The starting design is a minibinder of 72 residues, and its target is a YokE-like PH domain-containing protein from Planococcaceae, possibly just one domain of it.

Target sequence: MAHPAKMLKELKELKPDASIEYWIFGIFHTSRSDKVDGFKGLLAASKETVIFKSGGSGEDSYIMEIPLKEVKDVQADLNGTVNMIINLIDGGYMEMSFISRGAPKEFLSFLKTHGENSQDELPTIENSKK

Starting design: SAKERKAIVDTLAQIGYALFEKYEDYLSPRQVREIRRYLRILYLLKKGGGKNAIEQAIDSLGKIIKLIIEPN

A model of the two together, with the target as the first chain:
């Protein structure tokens, strides 16, 4: 039913101003919502936000959007079964596992460039230390 | 070796995911939630499973298969 290319088209229709640069597709876990925990879907990045869109039929479709300025750091294992953990400044997280489609190397590099050191919201600063 | 164990676990995880992807639309919400739990176990075993990781991965894959063939 849901395929990454179709899901990306649907996401662009719902968020036409998002300027999505890179995306990955896999199984999503997050501290920010129990409604989408463990759902298969698309995680897309723009310079301002990270957006998860669930796949599936009917009532299981869901969108969650997190500002990049809330991203603390990102870690990945790009070998074999690809996974990625995006840690948030408040101690929360977003995690993609079984990443099977998309551009994980570019997605990771993009988040490291735009999400970690250039997006501090808090004045006290030493965000995650680099 | 640890490298060979990781590769085998990774293959078992990929099989579990492929089965879930193929059958997901035919499963109850409870079956889907339980399979996701075993997929997460497979993922964690690939990341840092020990000497018994292959045995544990085979067990988790077996549970996924059992959930797929379970009558509703």
């Amino acid at each position: 039913m849901a395929h990454p290319a179709k899901m990306l088209k649907e996401l662009k229709e719902l968020k036409p101003d998002a300027s999505i640069e890179y995306w990955i597709f896999g199984i999503f876990h997050t501290s920010r919502s129990d409604k989408v925990d463990g759902f298969k879907g698309l995680l897309a990045a723009s310079k301002e936000t990270v957006i998860f869109k669930s796949g599936g039929s009917g009532e299981d479709s869901y969108i969650m959007e997190i500002p990049l300025k809330e991203v603390k750091d990102v870690q990945a294992d790009l070998n074999g079964t690809v996974n990625m953990i995006i840690n948030l400044i408040d101690g929360g997280y977003m995690e993609m596992s079984f990443i099977s489609r998309g551009a994980p190397k570019e997605f990771l590099s993009f988040l490291k460039t735009h999400g970690e050191n250039s997006q501090d919201e808090l004045p006290t600063i030493e965000n995650s230390k680099k | 070796s640890a490298k060979e164990r990781k590769a085998i676990v990774d293959t078992l995880a990929q099989i579990g995911y492929a089965l879930f992807e193929k059958y997901e639309d035919y499963l109850s919400p409870r079956q889907v939630r339980e399979i996701r739990r075993y997929l997460r176990i497979l993922y964690l075993l690939k990341k840092g499973g020990g000497k018994n990781a292959i045995e544990q991965a085979i067990d988790s894959l077996g549970k996924i298969i059992k959930l797929i063939i379970e009558p509703n």

The binder lays its first two helices across the target's strands and neighbouring loops. Target Phe98 is surrounded by binder Ala13, Tyr17, Leu39 and Tyr43. Around that patch, binder Lys6 and Lys46 form salt bridges with target Asp77, binder Glu24 with target Lys40, and binder Arg40 with target Glu95.

All structures here, and the direction of every change in binding, are computed predictions that no measurement has confirmed. Each round edits the parent sequence, the best design up to that point, and is compared with it.

What does Asp10Ser do in the binder's first helix?

Result: The variant underperforms in silico and is dropped. Asp10 rests against target Gly80 and hydrogen-bonds to Thr81, including its backbone. With serine, the binder cannot be placed reliably. A shorter, neutral side chain probably makes a poorer partner for this loop than a carboxylate.

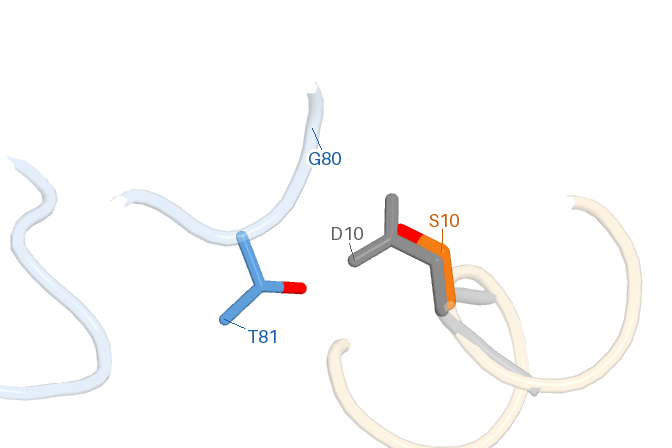
Asp10Ser, laid onto the parent's pose beside target Gly80 and Thr81, with the old side chain gray, the new one orange and target residues blue. Throughout, dashed lines are the polar contacts of just the one model drawn; some don't hold up in repeat predictions, and the text doesn't count them.

How does Glu21Arg, further along that helix, compare?

Result: It underperforms the parent sequence in silico, so glutamate stays. Glu21 only grazes target Lys40, and the arginine variant has no dependable pose. So faint a contact explains little, although a positive charge may be unwelcome near target Lys40 and Arg101.

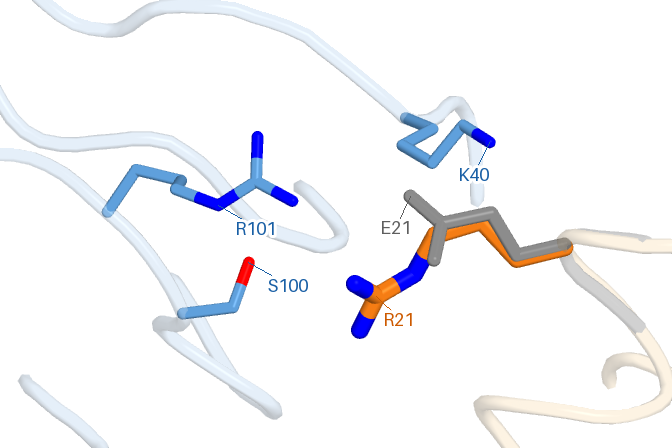
Glu21Arg, laid onto the parent's pose, with target Lys40, Ser100 and Arg101.

What happens with Arg36Met in the second helix?

Result: This design outperforms in silico and becomes the parent sequence. Arg36 lay against target Gly38 and Phe39 and hydrogen-bonded to the Gly38 backbone. Methionine gives up those contacts and meets target Ile27, while binder Gln14 gains a contact with target Gly80. A flexible, nonpolar side chain plausibly suits Ile27 well enough to outweigh the lost hydrogen bond.

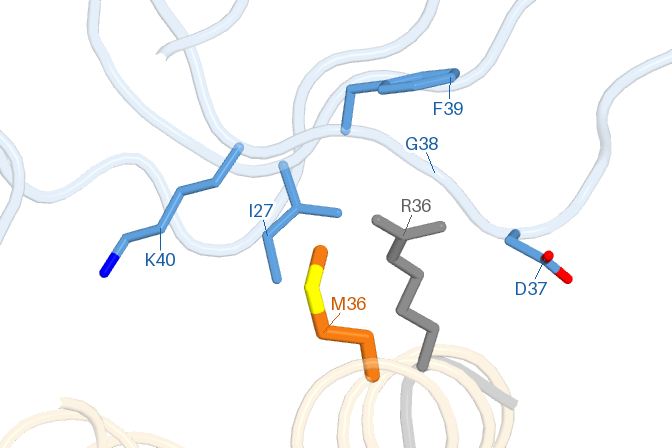
Arg36Met with target Ile27, Asp37, Gly38, Phe39 and Lys40.

What follows from pairing Glu21Gly with Leu39Ile, one in each helix?

Result: In silico, the pair underperforms by a wide margin and is discarded. In the current parent, Glu21 touches target Met1 and forms a salt bridge with target Lys40, while Leu39 leans on target Phe98. The variant's placement is uncertain. Glycine removes the charge and tends to loosen a helix, and isoleucine branches closer to the backbone than leucine. Either could be responsible.

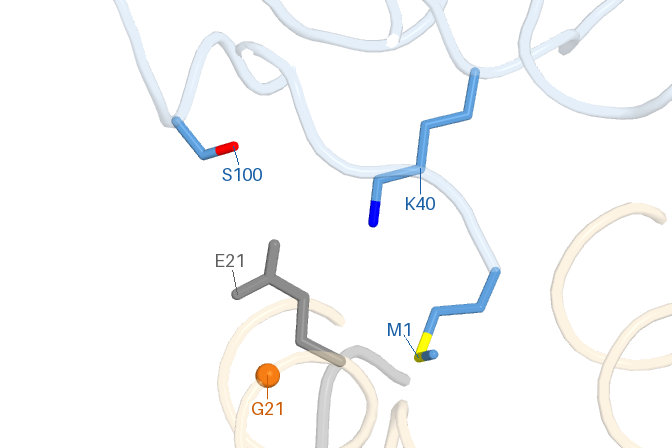
Glu21Gly with target Met1, Lys40 and Ser100.

How does Glu21Arg fare now that the parent carries Met36?

Result: Again it underperforms in silico, and the parent sequence stands. The glutamate's salt bridge to target Lys40 is gone, and arginine merely brushes target Met1, Ser100 and Arg101. Binder Lys46 gains a hydrogen bond to the backbone of target Asn79, but that apparently cannot make up for reversing the charge beside basic target residues.

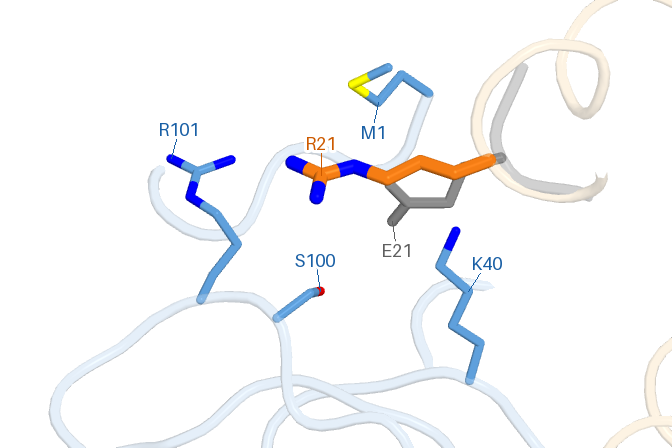
Glu21Arg with target Met1, Lys40, Ser100 and Arg101.

What about Leu39Lys in the second helix?

Result: The edit underperforms heavily in silico and is set aside. Leucine's contact with target Phe98 gives way to a complex with no trustworthy arrangement. Lysine likely brings a charge into a spot that suits leucine's nonpolar shape.

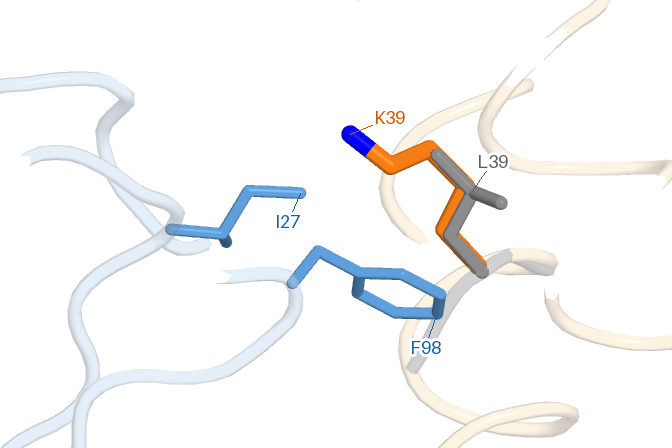
Leu39Lys, laid onto the parent's pose, with target Ile27 and Phe98.

What do Glu4Arg and Gln14Tyr do together in the first helix?

Result: They outperform the parent sequence by a wide margin in silico, and both are carried forward. Position 4 has no lasting contact with the target before or after. Gln14 touched target Gly80 and Thr81, whereas tyrosine rests on Thr81 alone, and binder Asp25 now meets target Met1. The aromatic ring may cover the threonine better, and the charge reversal may act at a distance. The contacts do not account for so large a gain, and neither edit can be credited separately.

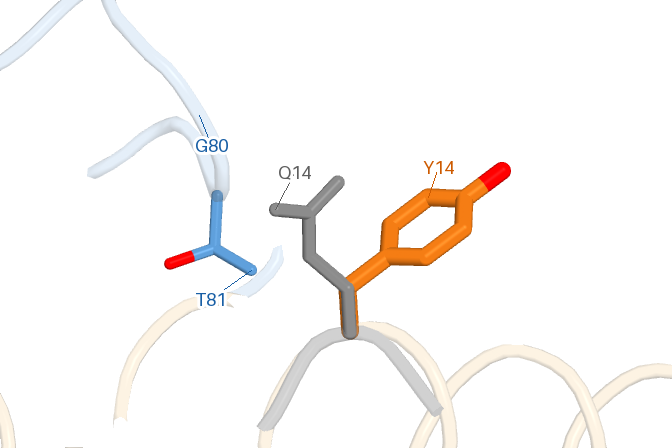
Gln14Tyr with target Gly80 and Thr81.

What is the effect of Tyr17Asp, about a turn along the helix?

Result: Predicted binding drops steeply, so the variant underperforms and tyrosine is retained. Tyr17 lies against target Ile27, Phe98 and Ser100 and hydrogen-bonds to Ser100. With aspartate, no reliable pose emerges. Replacing a broad ring with a small charged group probably leaves the hydrophobic patch poorly covered.

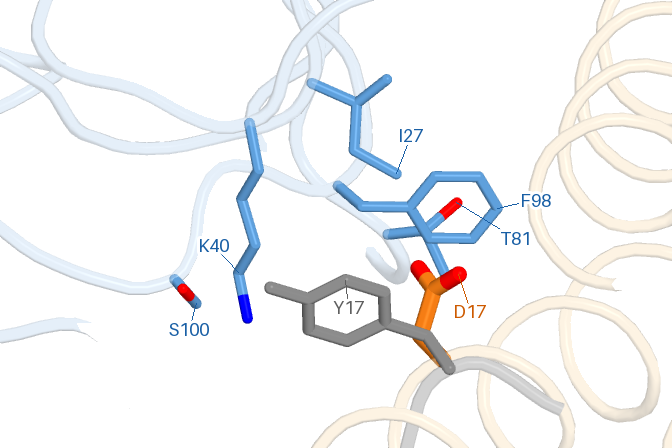
Tyr17Asp, laid onto the parent's pose, with target Ile27, Lys40, Thr81, Phe98 and Ser100.

How does the binder respond to Asp10Val with Leu39Met?

Result: This combination greatly underperforms in silico and goes no further. The parent has Asp10 against target Gly80 and Thr81 and Leu39 against target Phe98, but the variant's position is unresolved. Valine's side chain cannot hydrogen-bond to Thr81. Methionine stays nonpolar but changes the shape offered to Phe98. Their shares of the loss cannot be separated.

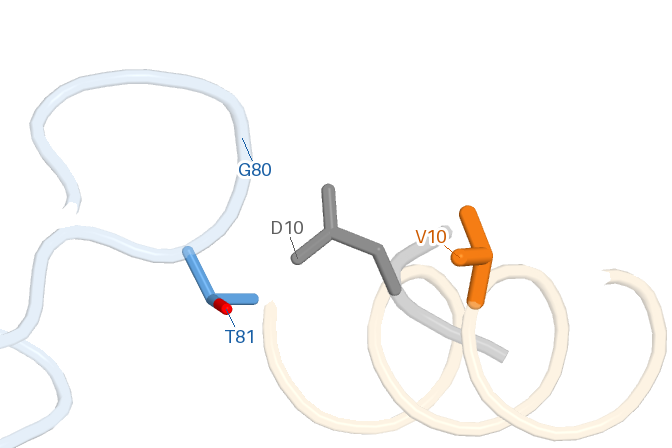
Asp10Val with target Gly80 and Thr81.

And what of Asp10Asn with Arg40Lys, again one in each helix?

Result: A large loss appears in silico, and the underperforming pair is left behind. Asp10 holds target Thr81, while Arg40 lies against target His29 and pairs with Glu95. The variant is not docked with any certainty. Asparagine keeps aspartate's size without its charge, and lysine keeps arginine's charge without its flat, branched tip. At least one of these modest differences seems to matter.

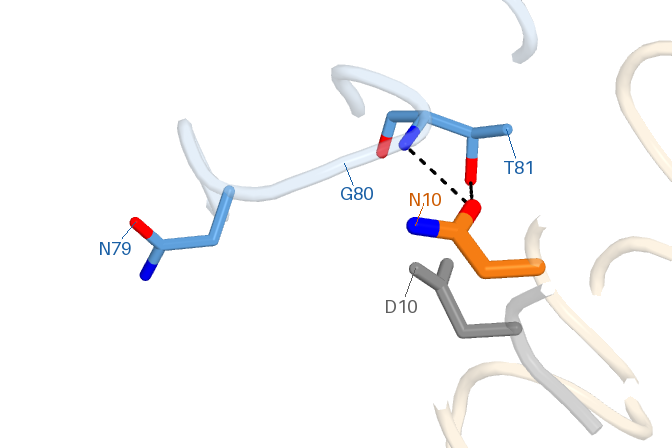
Asp10Asn with target Asn79, Gly80 and Thr81.

What does Arg40Pro do on its own?

Result: It severely underperforms in silico, leaving the parent sequence unchanged. Proline cannot reproduce arginine's salt bridge to target Glu95 or its long reach to His29, and the modelled pose becomes doubtful. Proline also lacks the backbone hydrogen a helix needs, so the loss may reflect a distorted helix as well as missing contacts.

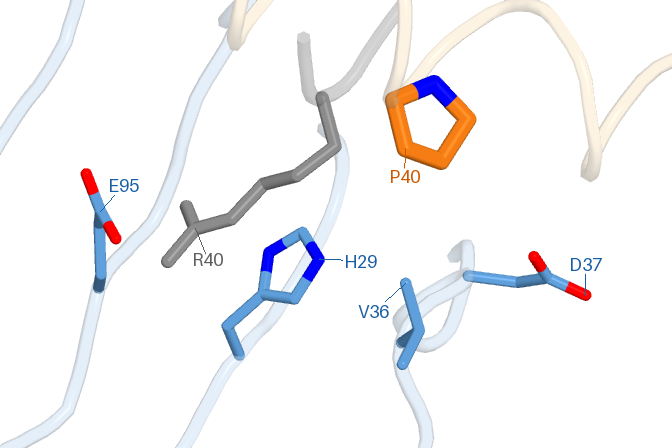
Arg40Pro with target His29, Val36, Asp37 and Glu95.

How does Arg33Asp play out, earlier in the second helix?

Result: The variant underperforms sharply in silico and is not kept. Arg33 rests against target Asp37, and with aspartate the binder has no clear placement. Repulsion is a reasonable inference, since the edit puts a negative charge beside an acidic target residue.

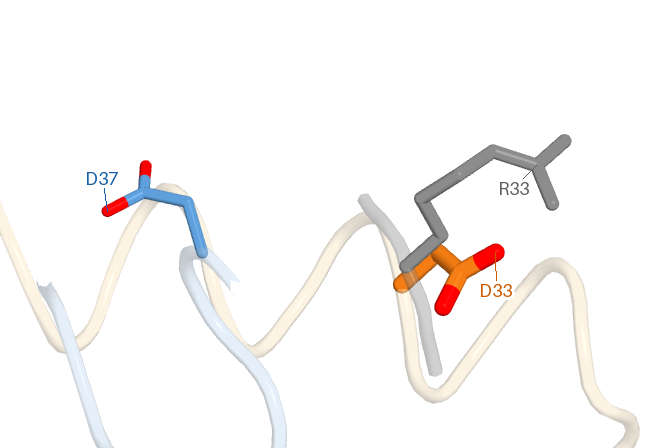
Arg33Asp with target Asp37.

What comes of Gly16Ala in the first helix?

Result: Alanine outperforms glycine in silico and joins the parent sequence. Neither makes a steady contact with the target. Elsewhere, binder Phe20 and Glu24 gain packing against target Lys40, and binder Arg33 reaches target Glu59. Alanine favors a helix more than glycine does, so it may help indirectly by steadying the binder's surface.

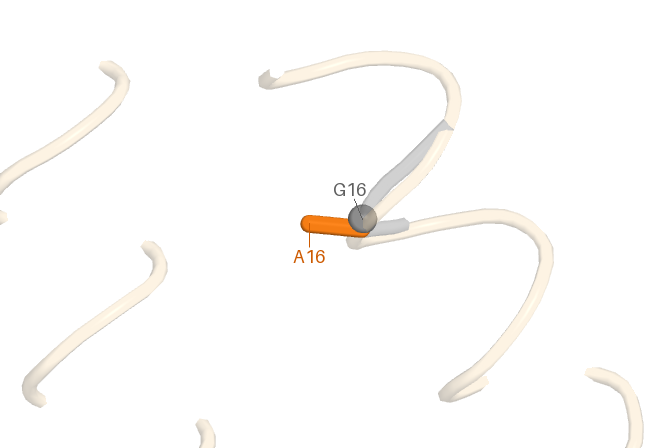
Gly16Ala, with no target residue near enough to be drawn.

What happens when Ala13Thr accompanies Met36Tyr?

Result: In silico, these edits underperform substantially, and neither is adopted. Ala13 sits against target Phe98, and Met36 by now touches target Ile27, Asp37, Phe39 and Lys40. The variant yields no convincing pose. Threonine is bulkier and more polar than alanine, and tyrosine is larger and stiffer than methionine, so crowding at either site is possible.

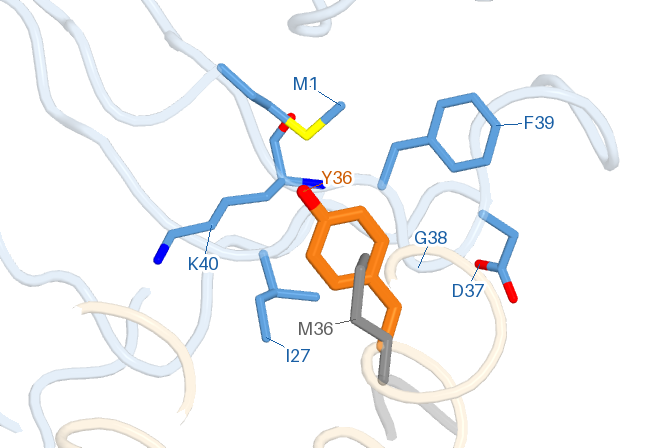
Met36Tyr with target Met1, Ile27, Asp37, Gly38, Phe39 and Lys40.

What do the neighbouring edits Phe20Leu and Glu21Ser do?

Result: Together they fall far short, underperforming in silico, and the parent sequence is kept. Phe20 lay against target Lys40, while Glu21 touched target Met1, hydrogen-bonded to Ser100 and formed a salt bridge with Arg101. Neither replacement keeps a steady contact. Binder Glu24 also loses its packing on target Lys40, as does binder Arg33 on target Asp37 and Glu59. The smaller side chains seem to loosen this end of the interface, though the blame cannot be divided.

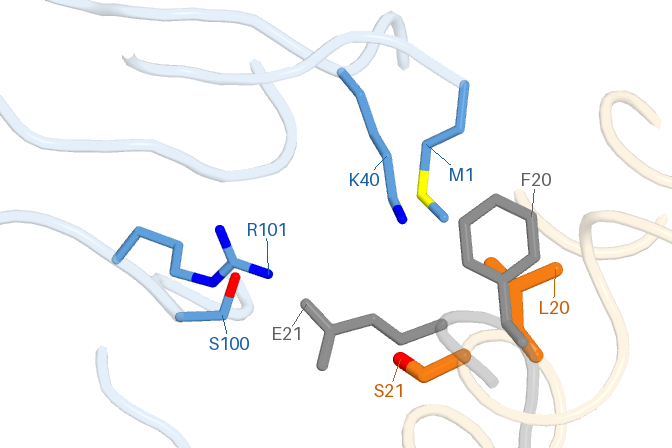
Phe20Leu and Glu21Ser with target Met1, Lys40, Ser100 and Arg101.

How does Glu21Leu perform alone?

Result: Leucine underperforms by a large margin in silico, and glutamate remains. The bonds to target Ser100 and Arg101 disappear, leaving only glancing contact with target Met1 and Lys40. Binder Tyr17 also loses its hold on target Ser100, and binder Phe20 its contact with target Lys40. Every replacement tried at position 21 removes the negative charge, which suggests that this basic corner of the target prefers an acidic partner.

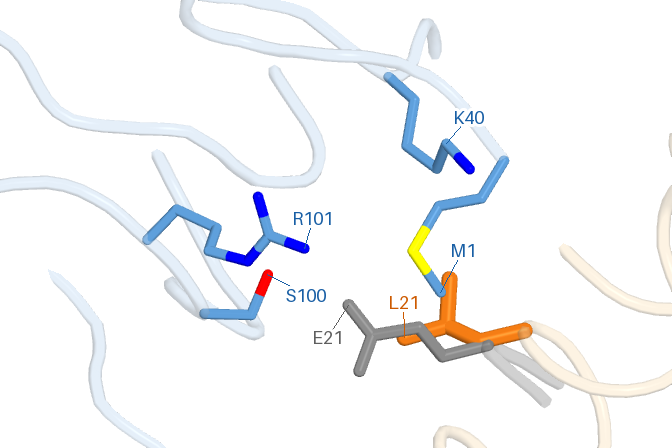
Glu21Leu with target Met1, Lys40, Ser100 and Arg101.

The best design overall carries Glu4Arg, Gln14Tyr, Gly16Ala and Arg36Met. It far outperforms the starting design in silico, and its interface is predicted with confidence.

Final design: SAKRRKAIVDTLAYIAYALFEKYEDYLSPRQVREIMRYLRILYLLKKGGGKNAIEQAIDSLGKIIKLIIEPN

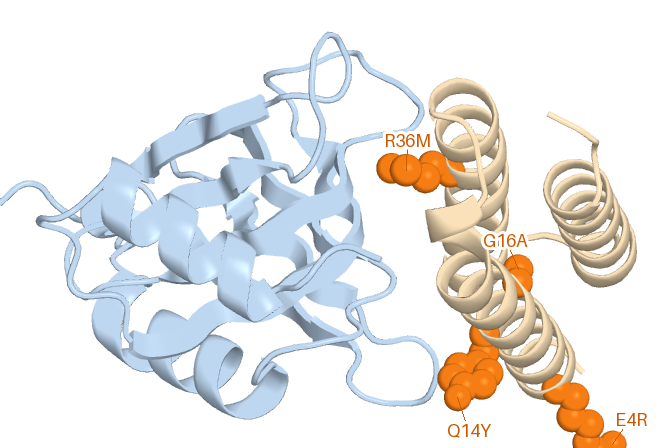
The whole final complex, with the target pale blue, the binder pale orange and the side chains that differ from the start as orange spheres.

What, then, does this target want from a binder? The predictions favor a nonpolar centre over target Ile27 and Phe98, made of small Ala13, aromatic Tyr17, flexible Met36 and Leu39. Binder Tyr43 completes that patch, though it was never varied.

Around the centre, they favor matched polar partners: Asp10 for target Thr81, Glu21 for target Ser100 and Arg101, Arg33 for target Asp37, Glu59 and Asp60, and Arg40 for target Glu95. Binder Glu24, Lys46 and Lys47 add modelled but untested salt bridges to target Lys40, Asp77 and Glu95, respectively. Alanine is favored over glycine at position 16, while Arg4 and Tyr14 are supported only as a pair.

The predictions argue against charges at binder positions 17 and 39, an acid at 33, proline at 40, and giving up the carboxylate at 10 or 21. Even conservative swaps at 10, 39 and 40 call for caution, although those were tried only in combination.